Biochemist: The target is a flavodoxin family protein from Gudongella: MKIGIVVHSFSGNTMSVAERLAQSLSEKGYEADILRLQVTGGENRNQRDIGKIALQLIPDMKGFDNLIVAGPVRGFQASPVIRKFFDEVNDIEGKNVAMFVTHAFPYSFFGGKSAIGQMERMCREKGAKVGFTGIIDWGSGKREKQIETLVKNITDLM

The starting minibinder is: MSEEDEKRFAKLVANVALRAIKEAKEEGKSDKETIKIAKDVIKTMIKRKGKDIDVKKPYFSLD

This is the structural model for those sequences.
Amino acid sequence: MKIGIVVHSFSGNTMSVAERLAQSLSEKGYEADILRLQVTGGENRNQRDIGKIALQLIPDMKGFDNLIVAGPVRGFQASPVIRKFFDEVNDIEGKNVAMFVTHAFPYSFFGGKSAIGQMERMCREKGAKVGFTGIIDWGSGKREKQIETLVKNITDLM
Amino acid sequence: MSEEDEKRFAKLVANVALRAIKEAKEEGKSDKETIKIAKDVIKTMIKRKGKDIDVKKPYFSLD
């Protein structure tokens, strides 16, 4: 079984969780690849129009049975880079997808829930199965426990 | 920040705080819990002013 971890990370927070997840999966004997999304011409933190975002490369999903998709919350939405990925990807029908977001607010219901819900809808519209959603409240004192729980839950799902 | 940028930030904070109050109540939070949540949201925005929030092109569009 091959697992692709599609990540958008501007500040490194989401990437650090993805790296812990890849390590946990490797310890269980899974082959897990981190597939970092990058924007042609560089990142613009204030860009919200996905029509003006160009991804450098959309990874070929044919080699992965299971996907993990992760990004930061921007406003009350999923990352525009993650939204662009779902807009352009065409080869995830029938795949099992787990997903998580990171966000600055200390309450999951406030910003995190709407962002993860948006990702889930876009993923299902592409014909994939969503088996897990998670929210990391980066500004919370509970952050480390949330990461530990998320990594365990996604690893056990595989 | 210009005086106009300060006004934009204040309006953004007010709108986000109102949204936090509404969503906390929808989550079934008590009045006391709702006040704490609104305070924490406002504090988060103030700490991030000029760092993660661009008041001229707000990432937290309220439209």
């Amino acid at each position: 079984m091959k697992i692709g971890i599609v990540v958008h990370s501007f500040s490194g927070n989401t990437m650090s969780v993805a790296e812990r997840l890849a390590q946990s999966l490797s310890e269980k004997g899974y082959e897990a690849d981190i597939l970092r999304l990058q924007v042609t011409g560089g990142e613009n933190r204030n860009q919200r129009d996905i029509g003006k975002i160009a991804l450098q490369l959309i990874p070929d999903m044919k080699g992965f049975d299971n996907l993990i998709v992760a990004g930061p919350v921007r406003g009350f939405q999923a990352s525009p880079v993650i939204r662009k990925f779902f807009d352009e990807v065409n080869d995830i029908e029938g795949k099992n997808v787990a997903m998580f977001v990171t966000h600055a607010f200390p309450y999951s219901f406030f910003g995190g829930k709407s962002a993860i819900g948006q990702m889930e809808r876009m993923c299902r519209e592409k014909g994939a199965k969503v088996g897990f959603t998670g929210i990391i409240d980066w500004g919370s004192g509970k952050r480390e426990k949330q990461i530990e729980t998320l990594v365990k839950n996604i690893t056990d799902l595989m | 920040m210009s005086e106009e940028d300060e006004k934009r930030f204040a309006k953004l904070v007010a709108n986000v705080a109102l949204r936090a109050i509404k969503e906390a109540k929808e989550e079934g939070k008590s009045d006391k819990e709702t006040i704490k949540i609104a305070k924490d949201v406002i504090k988060t925005m103030i700490k991030r002013k000029g760092k993660d929030i661009d008041v001229k092109k707000p990432y937290f569009s309220l439209d």

Structural biologist: All structures and shifts in binding here are computed, and none has been checked by measurement.

Biochemist: Quick sanity check on A20M/D40E: predicted gain, loss, or wash?

Structural biologist: A large loss, so we keep the starting design as the template. Binder A20 rests against target F110, while D40 hydrogen-bonds to target Y107. The mutant cannot be placed reliably. Longer side chains may crowd these spots, though either change could be responsible.

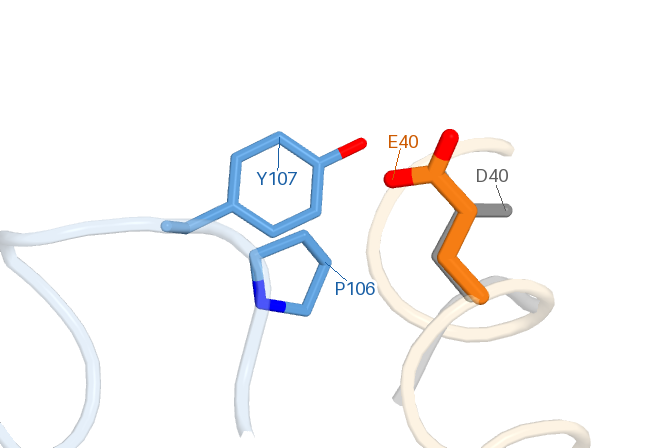
D40E overlaid on the earlier pose near P106 and Y107, with the old side chain gray, the new one orange and target residues blue. Each close-up shows one of several predicted models, with close polar atoms joined by dashes; some don't hold up in repeat predictions, and the text doesn't count them.

Biochemist: Is the predicted effect of R48H/F60P on affinity positive, negative, or null?

Structural biologist: Strongly positive, and this becomes the template. Binder H48 only grazes target A104, which the arginine packed against. F60 lay against target G75, F76 and F105; P60 keeps F76 and makes a backbone hydrogen bond with G75. Binder Y59, S61 and D63 also gain contacts. Proline may steady the tail, but neither change is isolated.

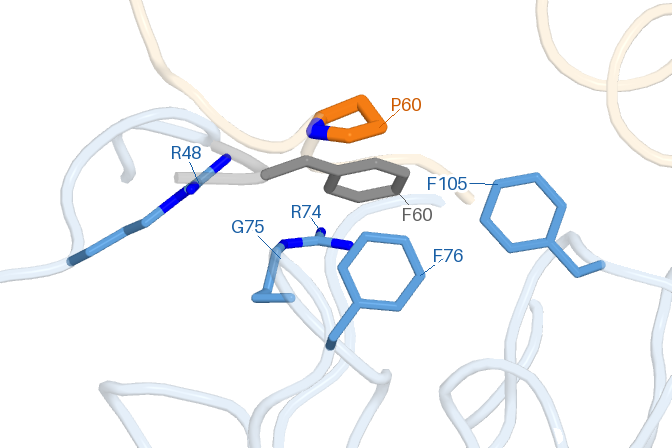
F60P with target R74, G75, F76 and F105.

Biochemist: Does E27D/L62K reduce predicted binding?

Structural biologist: Yes, sharply, and the template stays. Binder E27 touches target F109 and forms a salt bridge with K113, while L62 nestles against target A104 and F105. No dependable complex emerges for the mutant. A shorter acid might miss K113, and lysine brings charge to a nonpolar patch.

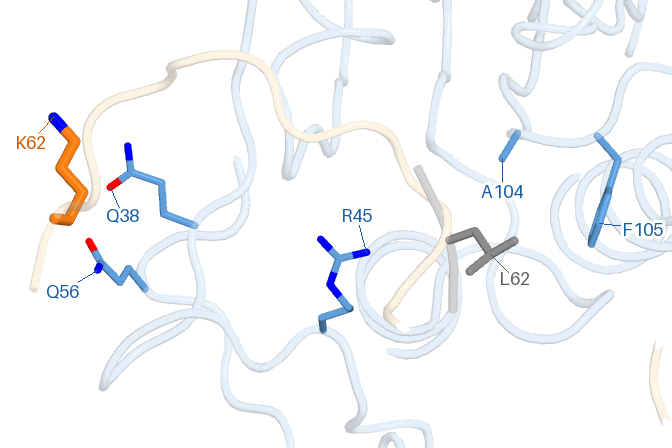
L62K superimposed on the earlier pose, with target R45, A104 and F105.

Biochemist: True or false: relative to the template, T44K/K57F would favor binding in the model.

Structural biologist: False; it would strongly disfavor binding, so we drop it. Binder T44 sits against target A104 and F105, whereas K57 just brushes target N46 and R48. The mutant's placement is uncertain. A long, charged lysine may fit poorly where threonine sat, but K57F could contribute too.

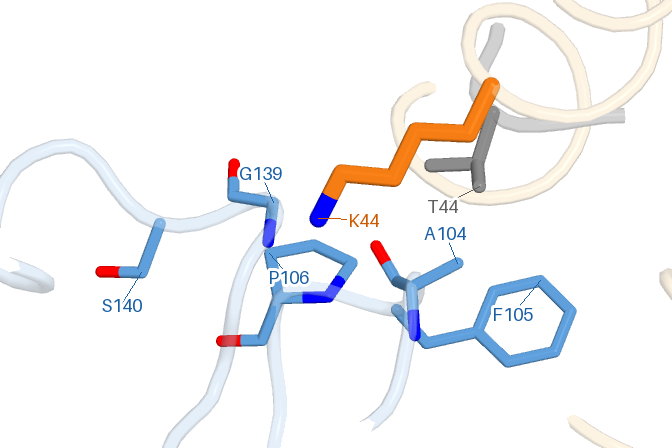
T44K overlaid on the earlier pose beside target A104, F105 and P106.

Biochemist: H48M: gain, loss, or wash in the prediction?

Structural biologist: A loss, so H48 stays. Methionine packs against target A104 more fully than histidine does. However, binder P60 loses its backbone hydrogen bond with target G75, and D54 and S61 lose packing against target N46 and R45. The local gain apparently fails to offset a looser tail.

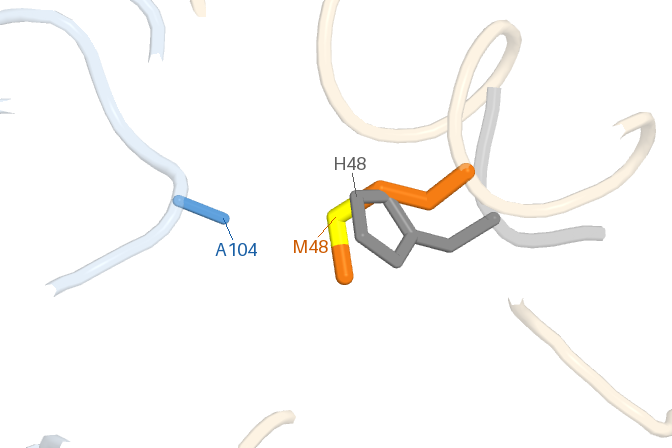
H48M next to target A104.

Biochemist: Is the computed effect of K57Q/Y59W positive, negative, or null?

Structural biologist: Positive, and both changes enter the template. Binder Q57 settles against target N46, which lysine hardly reached. W59 retains tyrosine's contacts with target G75, F76 and R48. Binder D54 trades packing for a hydrogen bond to N46, and S61 gains contacts with target R74 and G75. Removing a positive charge near target R48 may help, as may the broader ring.

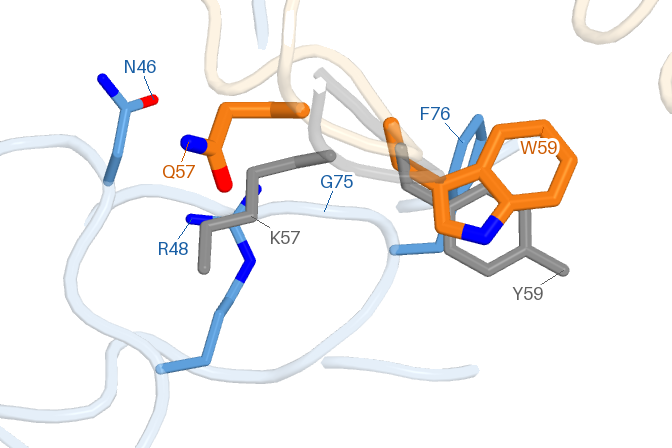
K57Q and Y59W with target N46, R48, G75 and F76.

Biochemist: Is V41I/D54K expected to reduce binding?

Structural biologist: Yes, greatly, so neither is kept. Binder I41 meets target F105 and F110, just as valine does. K54 gives up aspartate's hydrogen bond to target N46 and finds no lasting partner, while binder Q57 moves from N46 to target R48. Reversing the charge beside an arginine-rich loop is a plausible cause, though it is not tested alone.

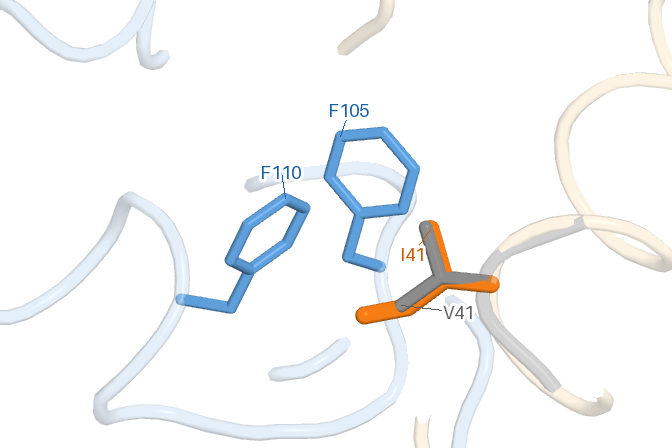
V41I against target F105 and F110.

Biochemist: True or false: A20P would improve modelled binding.

Structural biologist: False; it would weaken it greatly, and the template is unchanged. Alanine in the binder's first helix touches target F110, but the proline mutant has no trustworthy placement. Proline cannot donate a backbone hydrogen bond, so it probably distorts the helix facing that ring.

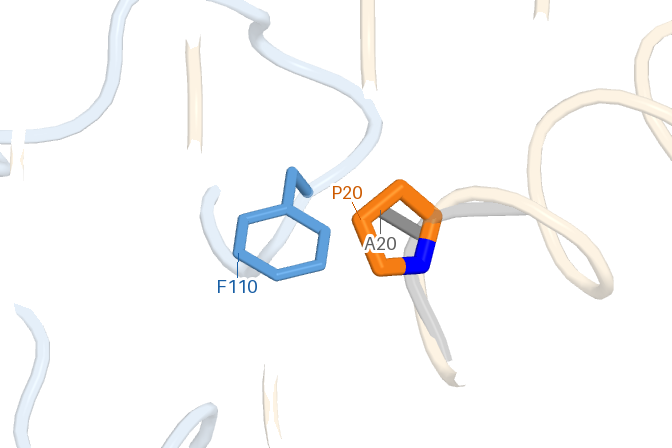
A20P beside target F110.

Biochemist: Quick check on V41Y: predicted gain, loss, or wash?

Structural biologist: A loss, so valine stays. Tyrosine preserves the contacts with target F105 and F110, adds P106 and Y107, and hydrogen-bonds to the target backbone. Meanwhile, binder V16 shifts from target F105 to F76, and R19 loses F76. The bulky ring may displace the neighboring helix, outweighing its own new contacts.

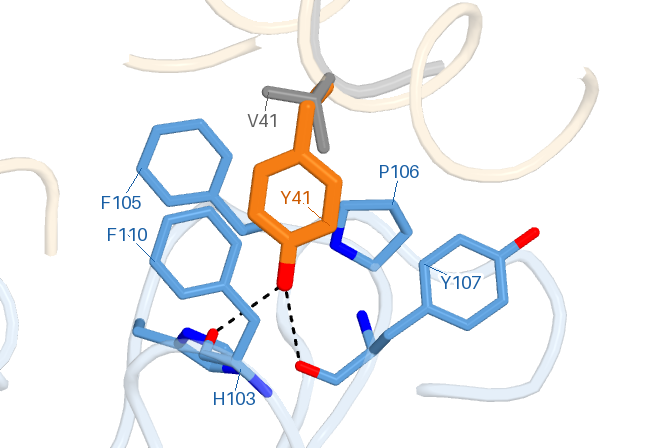
V41Y among target F105, P106, Y107 and F110.

Biochemist: Is the predicted effect of E23D/L62R positive, negative, or null?

Structural biologist: Strongly negative, and we discard it. Binder D23 keeps glutamate's contacts with target F109 and F110, but R62 leaves leucine's place on target A104 and F105 without settling elsewhere. The binder shifts, and its D54, W59 and P60 lose hydrogen bonds. Together with the L62K mutant, this suggests that positive charge suits position 62 poorly, although both include another change.

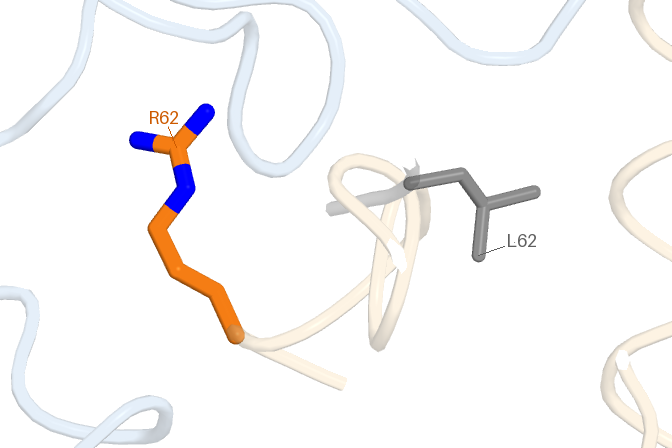
L62R, with the old binder overlaid on the new pose and no target residue close enough to draw.

Biochemist: Does V41I/L62H reduce computed binding?

Structural biologist: Yes, so the template stands. Binder I41 again keeps valine's partners. H62 retains target A104 but leaves F105, reaching P72, H103 and W138 and hydrogen-bonding to T102 and R74. Binder V16 also loses F105, and S61 loses hydrogen bonds to target R48 and G75. The new contacts may not repay those losses, and V41I could share the cost.

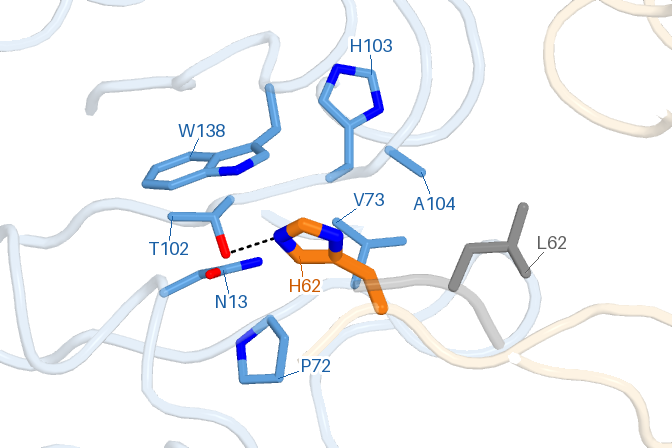
L62H with target P72, T102, H103, A104 and W138.

Biochemist: True or false: relative to the template, L62M is predicted to favor binding.

Structural biologist: True, and it joins the template. Methionine occupies leucine's place against target A104 and F105, and binder S61 gains a backbone hydrogen bond to target R74. A flexible, unbranched side chain may preserve the nonpolar contact while letting the adjacent backbone settle.

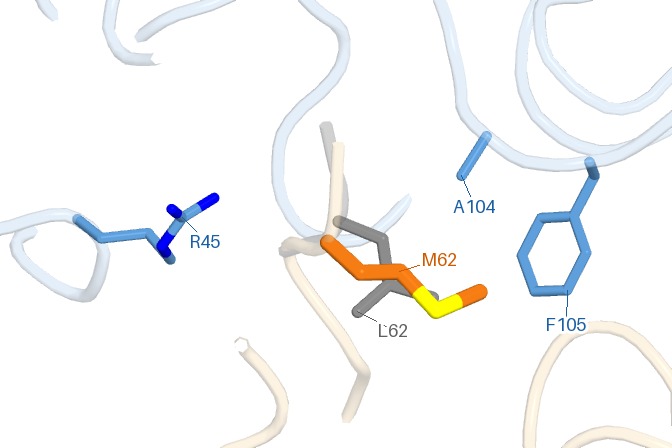
L62M with target R45, A104 and F105.

Biochemist: E27D/D52T: expected gain, loss, or wash?

Structural biologist: A large loss, so neither carries forward. Binder D27 still touches target F109 but loses glutamate's salt bridge to K113. Likewise, T52 touches target R45 without aspartate's salt bridge, and binder S61 loses contacts with target R45 and R74. Reach probably matters at 27 and charge at 52, but their shares cannot be separated.

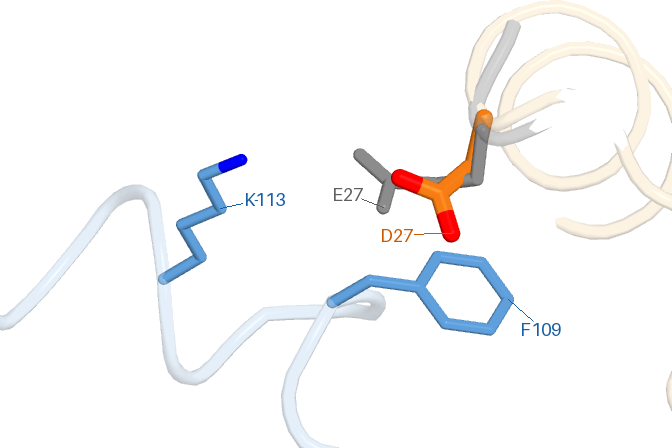
E27D near target F109 and K113.

Biochemist: Is the modelled effect of T34I/Q57N positive, negative, or null?

Structural biologist: Strongly negative, so we keep the template. Binder position 34 has no persistent target contact with either side chain. N57 only skims target N46 and R48, whereas glutamine packed against N46. Binder W59 loses target F76 and its backbone hydrogen bond to target R48. Asparagine may be too short, though T34I might disturb the binder's second helix.

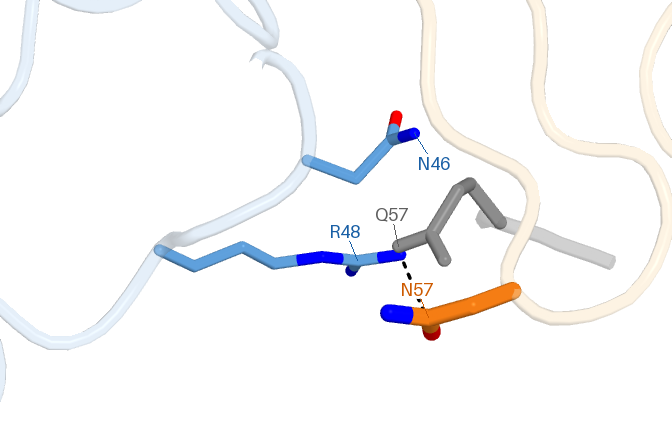
Q57N near target N46 and R48.

Biochemist: Does T44S reduce predicted binding?

Structural biologist: Yes, substantially, and threonine stays. Serine keeps target F105 but swaps packing against A104 for a hydrogen bond to its backbone. Binder S61 again loses contacts with target R45 and R74. Threonine's methyl group probably fills a useful space, although the contacts do not fully explain so large a drop.

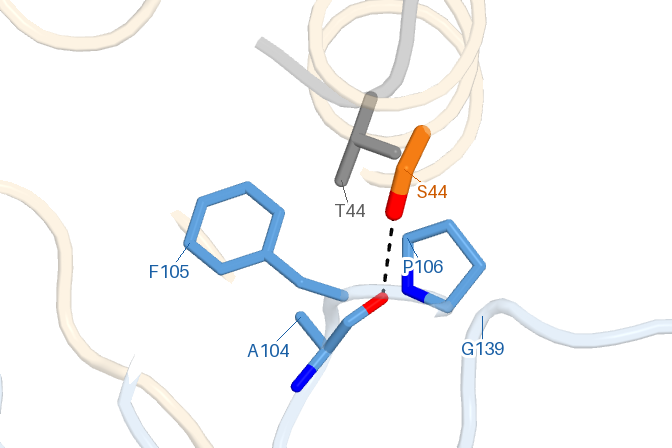
T44S beside target A104, F105 and P106.

Biochemist: True or false: D63L would favor binding in the prediction.

Structural biologist: False; it would strongly disfavor binding, and we drop it. Binder D63 forms salt bridges with target R45 and R74, touches S11 and hydrogen-bonds through its backbone to N13. Leucine moves to target A104 and F105 instead, and binder W59 and S61 lose backbone hydrogen bonds. The acid appears to anchor the tail between the arginines.

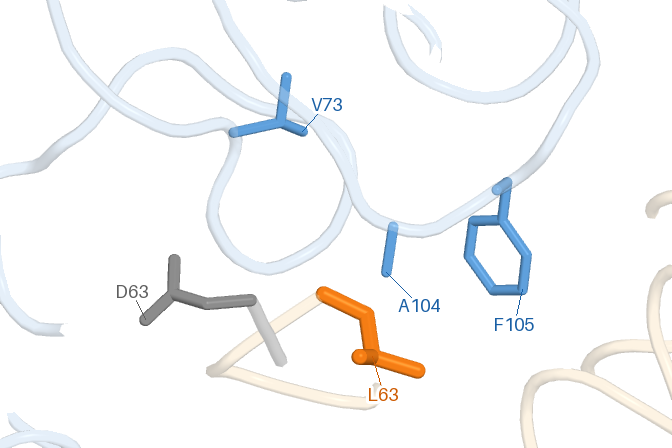
D63L near target V73, A104 and F105, with the old binder overlaid on the new pose.

Biochemist: Which design comes out best overall?

Structural biologist: The one carrying R48H/K57Q/Y59W/F60P/L62M, which has a confidently modelled interface and is predicted to bind far better than the start: MSEEDEKRFAKLVANVALRAIKEAKEEGKSDKETIKIAKDVIKTMIKHKGKDIDVKQPWPSMD

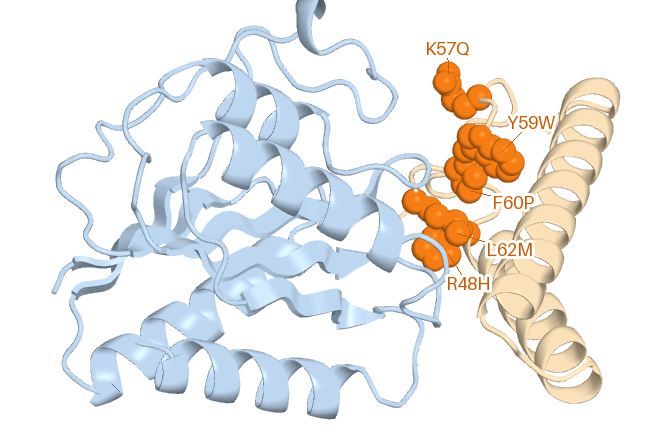
The final complex, with the target pale blue, the binder pale orange and side chains that differ from the start as orange spheres.

Biochemist: So what does this target want from a binder?

Structural biologist: The predictions favor a close fit between the binder's helices and the target's aromatic loop, F105, Y107, F109 and F110. Binder V16, A20, A24, I37, V41, T44 and M45 supply small or medium, mostly nonpolar side chains, flanked by R19, E23 and D40. Histidine is preferred to methionine at 48.

They also favor acids facing the target's positive charges: binder E27 for K113, D52 for R45, and D63 for R45 and R74. In the binder's tail, D54 and Q57 offer polar partners to target N46, aromatic W59 covers G75 and F76, P60 and S61 make backbone hydrogen bonds, and flexible, nonpolar M62 covers A104 and F105.

The predictions argue against proline at 20, tyrosine at 41, serine at 44 and a nonpolar replacement for D63. Paired changes also caution against positive charge at 44, 54 or 62, and shorter side chains at 27 or 57. Extra contacts at one position tend not to pay when they cost contacts elsewhere.